Side-chain swaps in a minibinder against mouse cyclin-dependent kinase inhibitor 3

The target is cyclin-dependent kinase inhibitor 3 from Mus musculus: MKPPISIQASEFDSSDEEPVDEEQTPIQISWLPLSRVNCSQFLGLCALPGCKFKDVRRNIQKDTEELKSYGIQDVFVFCTRGELSKYRVPNLLDLYQQYGIVTHHHPIPDGGTPDIGSCWEIMEELATCLKNNRKTLIHCYGGLGRSCLAACLLLYLSDSISPQQAIDSLRDVRGSGAIQTIKQYNYLHEFRDKLAAYLSSRDSLSRSVSR

The starting binder is: SLISKPLFQKIVRNSRKYMRKGKTERAVLFLDRAAVYAEQMTSENIQILKRLLRELRKMVKKVKDPEDREFEQVTIDDALRRFDEALEEIRRQQ

Modelled complex:
Amino acid sequence: MKPPISIQASEFDSSDEEPVDEEQTPIQISWLPLSRVNCSQFLGLCALPGCKFKDVRRNIQKDTEELKSYGIQDVFVFCTRGELSKYRVPNLLDLYQQYGIVTHHHPIPDGGTPDIGSCWEIMEELATCLKNNRKTLIHCYGGLGRSCLAACLLLYLSDSISPQQAIDSLRDVRGSGAIQTIKQYNYLHEFRDKLAAYLSSRDSLSRSVSR
Amino acid sequence: SLISKPLFQKIVRNSRKYMRKGKTERAVLFLDRAAVYAEQMTSENIQILKRLLRELRKMVKKVKDPEDREFEQVTIDDALRRFDEALEEIRRQQ
Repeated sequence: MKPPISIQASEFDSSDEEPVDEEQTPIQISWLPLSRVNCSQFLGLCALPGCKFKDVRRNIQKDTEELKSYGIQDVFVFCTRGELSKYRVPNLLDLYQQYGIVTHHHPIPDGGTPDIGSCWEIMEELATCLKNNRKTLIHCYGGLGRSCLAACLLLYLSDSISPQQAIDSLRDVRGSGAIQTIKQYNYLHEFRDKLAAYLSSRDSLSRSVSR
Repeated sequence: SLISKPLFQKIVRNSRKYMRKGKTERAVLFLDRAAVYAEQMTSENIQILKRLLRELRKMVKKVKDPEDREFEQVTIDDALRRFDEALEEIRRQQ
């Protein structure tokens, strides 16, 4: 049996080196093609801009300027407010607004999944952005768990691919660490059943009012 | 799927390395990262990491900057809560 999850062991390396004040490298965006679901757009994924943790010390202004220079118009942020503080970017969402980037803040616990109603809302917002040809970016902390889950779910909503095909697509652009936890993996495989139950429940509630 | 024994041992070893160096903020954030994978750990391994967090909480009391101290204390308590939630989930599945 092949493993459903490949945890990046390097995440738990230690570092004795102090960051050097040098010109930082450009922010690394992975561009997911959406041709599998008959969409000519690409969806961007990256790690948390401006993040400061261990030997990573990025400049929040430079990272945000780079996002603007790529033409990013909409950003979906899955970090909680506590996480943004943890990684020393508490003002990131305000900075996006100052740069004219439309921000869709949908906090999801790290390593976790959204409730099905919140998930549907995220999918509708993503679909709307892409339908309107908006250059759209998703990020969480690492761009591997919550962000890749959301991207997989967007692909899986099409009847044209399987959950494993969605995972494989994300691993092709983000690497083998895409989809980080068993909870996220199971959520993807259970998604259609959960969504169907959710939508049916909303229809039943509607009918009971109109009886 | 559980995390591997070598990976768990790496988590413990490197957590202790930061703690020995007195790098409390790094140790706190490092163990908070580990808590992301709590439901993929054994009860025994969770208890080991909880003991490290409790030791770290004692060290954090000596942090002089009150904002840094409070941040580290809250983060430790959050990580402990996540480990406790994982222990409860493991019990429910057994």

All structures and effects on binding described here come from computation, and none has been measured in an experiment.

The first step is R33V, in the binder's second helix. R33 forms salt bridges with target E11 and D110 and lies against the rings of F12, F53 and Y141. Predicted binding is far weaker, and the binder cannot be placed reliably. A short, neutral valine presumably neither reaches the rings nor pairs with the acids, so the starting design remains the parent sequence.

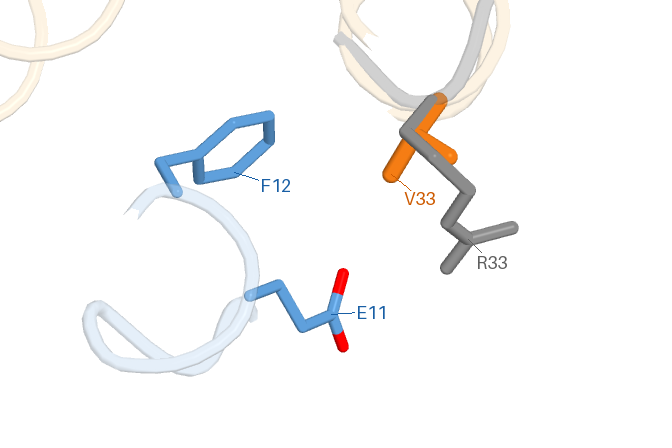
R33V near target E11 and F12, with the old binder overlaid on the new pose, the old side chain gray, the new one orange and target residues blue. The close-ups each come from a single predicted structure, whose polar contacts are dashed; some don't hold up in repeat predictions, and the text doesn't count them.

Next comes R26L/R33L, which replaces the same arginine along with R26, a hydrogen-bond partner of the target's S15 backbone. The variant comes out far behind in the prediction, again without a dependable pose. Leucine offers more nonpolar surface than valine but still no charge, although the cost of each swap cannot be separated.

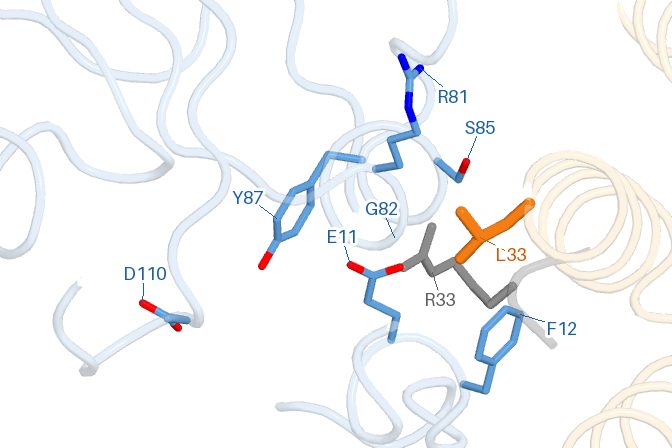
R33L among target residues including E11, F12, Y87 and D110.

R33K/R51K keeps both charges, changing the arginine between target E11 and D110 and a third-helix arginine with no lasting target contact. The modelled interaction gets weaker. K33 touches target E11 and F12 and bonds to the E11 backbone, but the salt bridges and the contacts with F53 and Y141 are gone. R51K is not tested alone, but the contacts suggest that this site needs arginine's broad, flat guanidinium group as well as its charge.

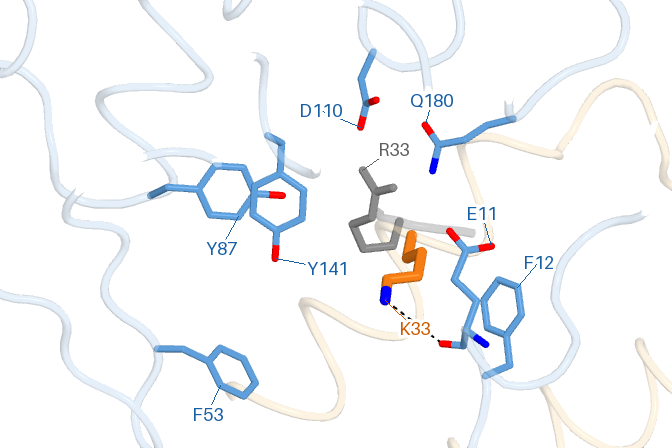
R33K with target E11, F12, F53, D110 and Y141.

E25Y/Y37V alters two positions on the second helix. E25 pairs with target R88, while Y37 rests against I7, F12 and T181 and hydrogen-bonds to E11 and Q180. This is a much poorer predicted binder. Its placement is too uncertain to read new contacts from, and losing either the salt bridge or the tyrosine could be responsible.

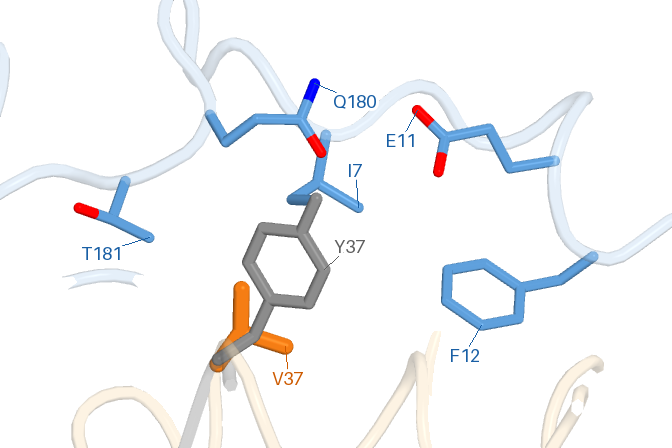
Y37V with target I7, E11, F12, Q180 and T181.

L29E puts an acid in place of a second-helix leucine that touches target F53 and K86. Predicted binding is much stronger, and the swap enters the parent sequence. E29 stays against F53, now touches K54 as well, and hydrogen-bonds to the K54 backbone. Binder D32, R33 and F71 gain contacts with target F53, K54 and R88 respectively, though R26 loses its bond to S15. Glutamate probably suits this basic patch because its methylene groups preserve some packing while its carboxylate adds a polar anchor.

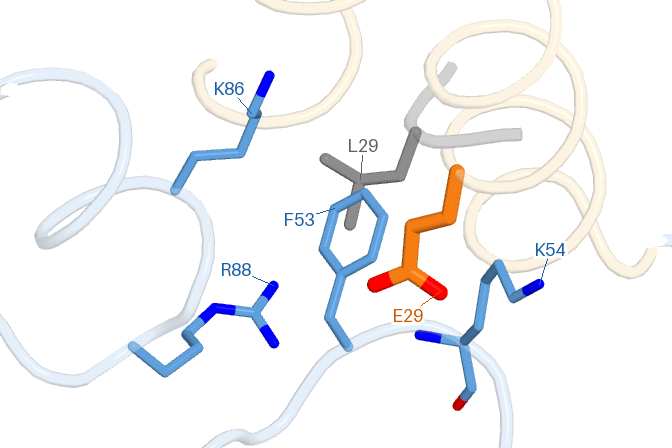
L29E with target F53, K54, K86 and R88.

In F30M/T42S, the second-helix phenylalanine lies against target F12 and D13, and the loop threonine has no regular partner on the target. The predicted effect is positive, so both swaps are carried forward. M30 touches only F12, S42 makes no stable contact, and binder K10 and A34 lose touch with F12. A flexible methionine may fit more easily beside that ring, but the contacts do not explain the gain or assign it to either swap.

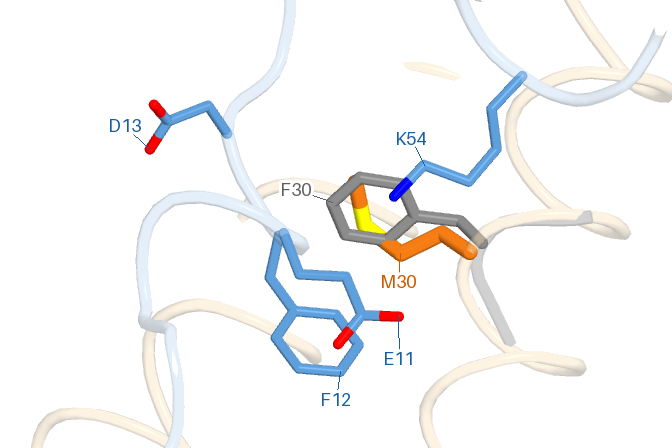
F30M with target E11, F12, D13 and K54.

R33K/S42T restores the threonine at that noncontacting loop position and replaces R33, which by now adds a hydrogen bond with target Y87 to its salt bridges and ring contacts. The modelled interaction gets much weaker. K33 again reaches E11 and F12 without forming a salt bridge, and it sits close to the like charge of target K54. This supports the idea that lysine cannot reproduce arginine's network, though S42T may contribute.

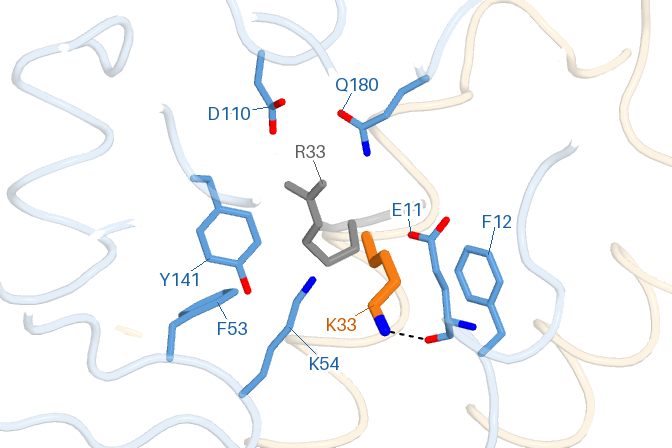
R33K with target E11, F12, K54 and D110 among the surrounding residues.

N14Y/K23H moves to the first helix and the loop after it. N14 bonds to the backbone of target F12 and touches S14, whereas K23 only grazes S15, D16 and E18. The pair comes out behind in the prediction. Y14 lies along D13 and S14 without the backbone bond, and H23 just brushes D16. Losing that bond, or a positive charge near an acidic stretch, could account for the result.

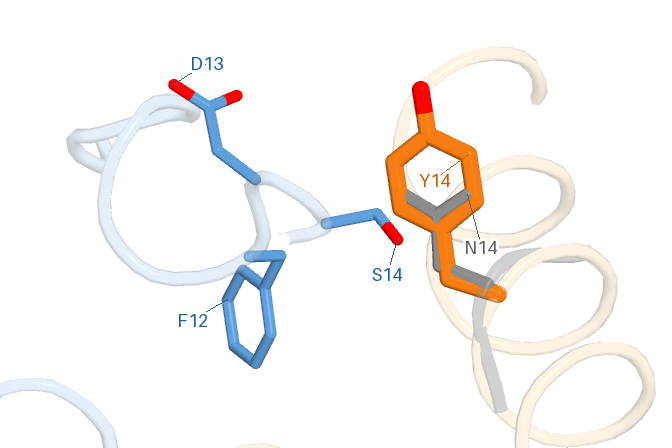
N14Y beside target F12, D13 and S14.

E29V/T75W changes the glutamate that meets target F53 and K54, plus a fourth-helix threonine in marginal contact with K86. The predicted effect is strongly negative. W75 settles against K86 and Y87 and bonds to the K86 backbone, but V29 retains only F53, and binder E25 loses its salt bridge to target R88. The lost K54 anchor may outweigh the new contacts, or the bulky indole may disturb its neighbours.

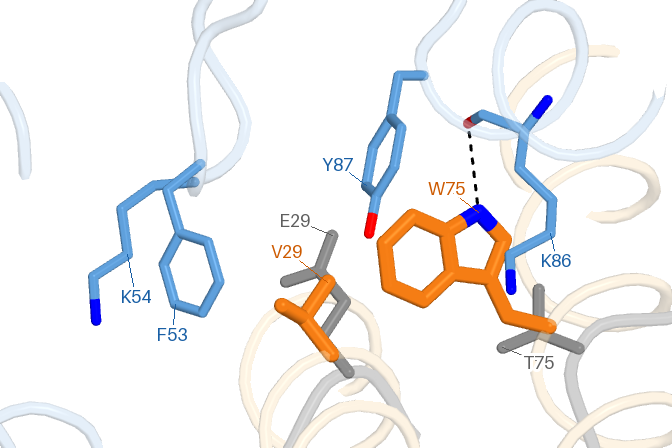
E29V/T75W with target F53, K54, K86 and Y87.

R33K/Q40R combines lysine at the site between target E11 and D110 with a change to loop residue Q40, which touches target I182 and bonds to its backbone. Predicted binding is far weaker, and no trustworthy pose emerges. That agrees with the earlier losses of R33 and says little about Q40R itself.

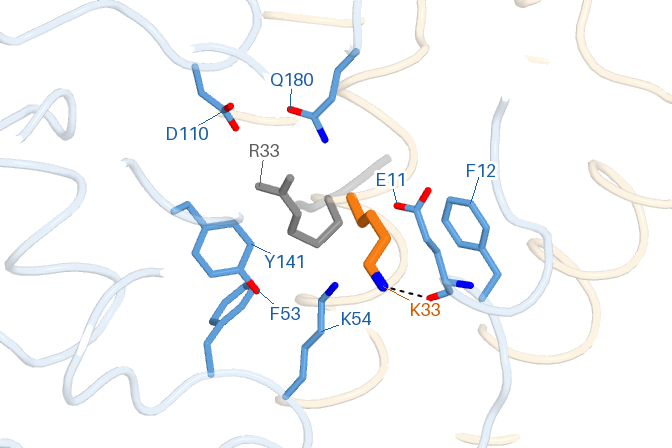
R33K in the vicinity of target E11, F12, F53, D110 and Y141.

Y37H/Q40T shortens that same glutamine along with the tyrosine, which in the parent sequence contacts target I7, F12, Q180 and T181 and hydrogen-bonds to Q180. The result is a poorer predicted binder. H37 keeps only I7, and T40 scarcely reaches the target. Binder E39 takes over the I182 backbone bond but gives up its salt bridge with K183. The smaller side chains seem unable to span this surface.

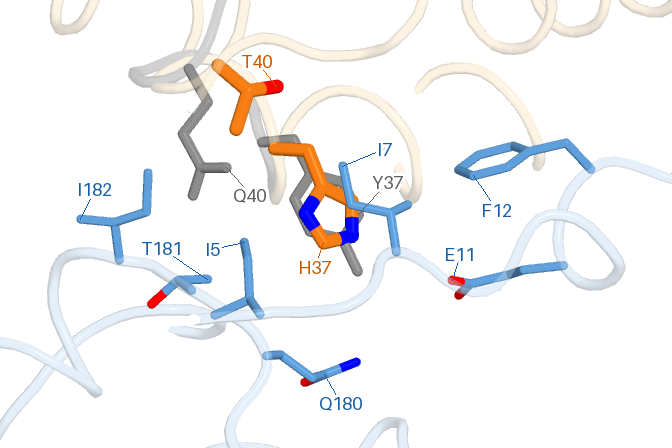
Y37H/Q40T with target I7, F12, Q180, T181 and I182.

M30W/Y37H pairs the histidine swap with a larger residue at position 30, where methionine touches target F12. It comes out far behind in the prediction. W30 still meets F12, and H37 touches I7 and bonds to E11, but lacks the tyrosine's contacts with F12, Q180 and T181. Binder K10 and N14 also lose their bonds to the target backbone, perhaps because tryptophan displaces the segment around F12.

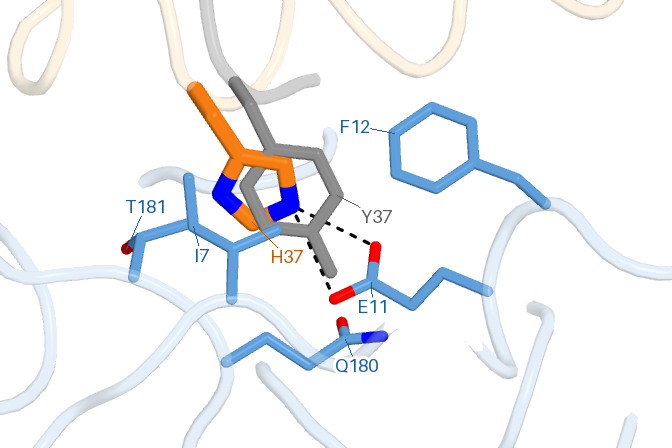
Y37H with target I7, E11, F12, Q180 and T181.

T75V/R82K lies on the fourth helix. T75 only skims target K86, while R82 bonds to the D110 backbone and sits near the positive charge of K86. The modelled interaction gets slightly stronger, and both swaps join the parent sequence. V75 now rests against K86, and K82 loses the D110 bond while staying near K86. Elsewhere, binder E29 gains a salt bridge to target R88, and K23 bonds to the D16 backbone. These additions may narrowly outweigh the loss, though neither swap can be credited alone.

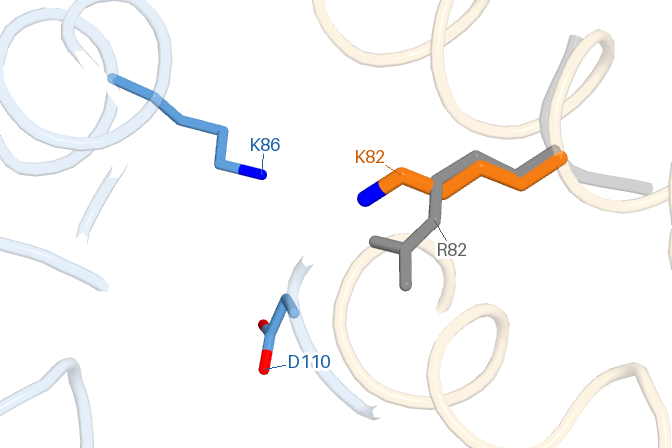
R82K with target K86 and D110.

K10R changes a first-helix lysine that bonds to the backbone of target A9 and both touches and pairs with D13. Predicted binding is essentially unchanged, and the parent sequence keeps its lysine. R10 preserves the bond and the salt bridge and picks up F12, while a few contacts elsewhere lapse. Either basic side chain appears to serve here.

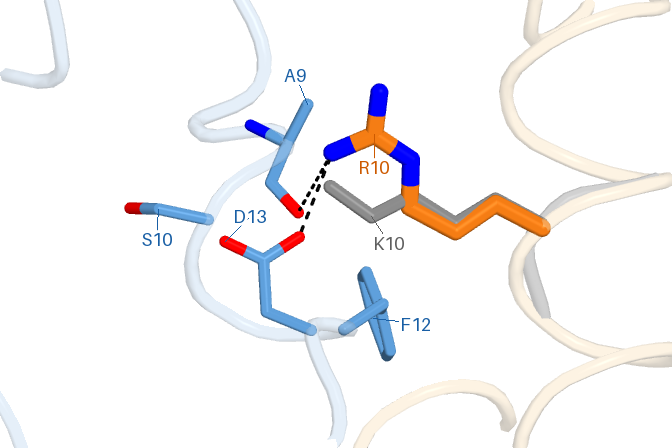
K10R with target A9, S10, F12 and D13.

N14R/E29K replaces the asparagine bonded to the target's F12 backbone and reverses the charge that meets F53, K54 and R88. The predicted effect is large and negative. R14 bonds to S14 instead of F12. K29 still touches F53 and K54 but has neither the backbone bond nor the salt bridge. A lysine is plausibly unwelcome among these basic residues, though N14R may share the blame.

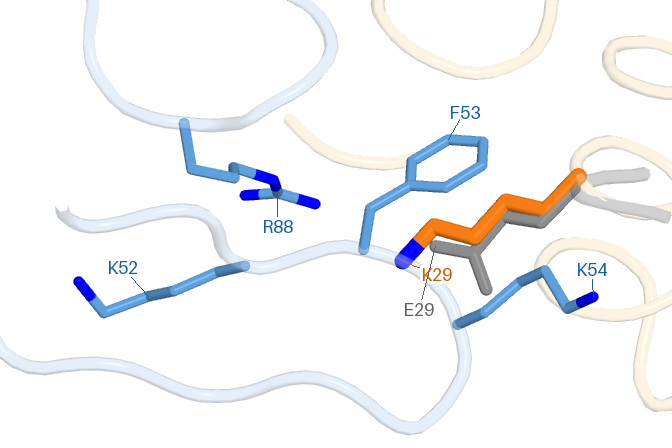
E29K with target K52, F53, K54 and R88.

I3V/E29L trims an isoleucine near the binder's N terminus that contacts target I7, and returns the glutamate held by K54 and R88 to leucine. Predicted binding is much weaker. V3 hardly reaches I7, and L29 resumes its contacts with F53 and K86 without any polar bonds. Since L29E alone gave a large predicted gain, undoing it probably explains much of the loss.

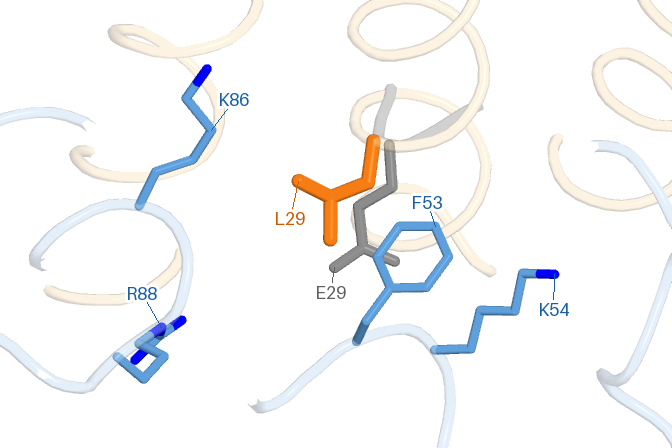
E29L with target F53, K54, K86 and R88.

The best design carries L29E/F30M/T42S/T75V/R82K. It is a far better predicted binder than the start, and its interface is modelled with confidence.

Its sequence is: SLISKPLFQKIVRNSRKYMRKGKTERAVEMLDRAAVYAEQMSSENIQILKRLLRELRKMVKKVKDPEDREFEQVVIDDALRKFDEALEEIRRQQ

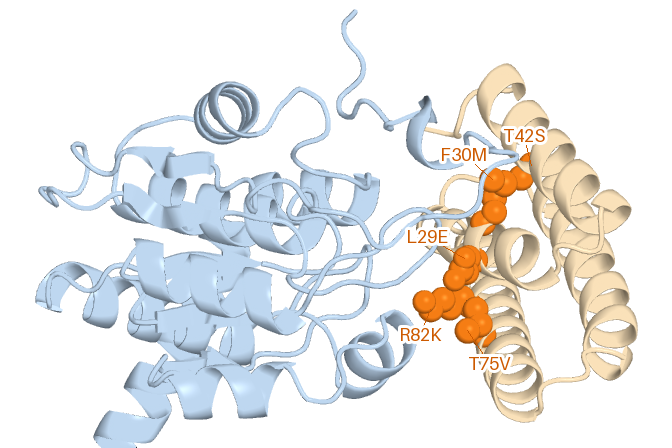
The whole final complex, with the target pale blue, the binder pale orange and side chains that differ from the start as orange spheres.

The predictions favor an interface centred on the binder's second helix. Position 33 needs arginine, bridging target E11 and D110 amid F12, F53 and Y141; every variant with valine, leucine or lysine there falls behind. Position 29 is best as glutamate, lying on target F53, bonding to the K54 backbone and pairing with R88. On the evidence of paired swaps only, the predictions also favor tyrosine at 37 against target I7, F12 and Q180, methionine at 30 beside F12, and asparagine at 14 and glutamine at 40 for their bonds to the target backbone. Position 10 accepts lysine or arginine, and V75 with K82 adds a little. The changes to avoid are replacing R33, putting a hydrophobic or basic residue at 29 and, less certainly, shrinking Y37 or introducing tryptophan at 30 or 75.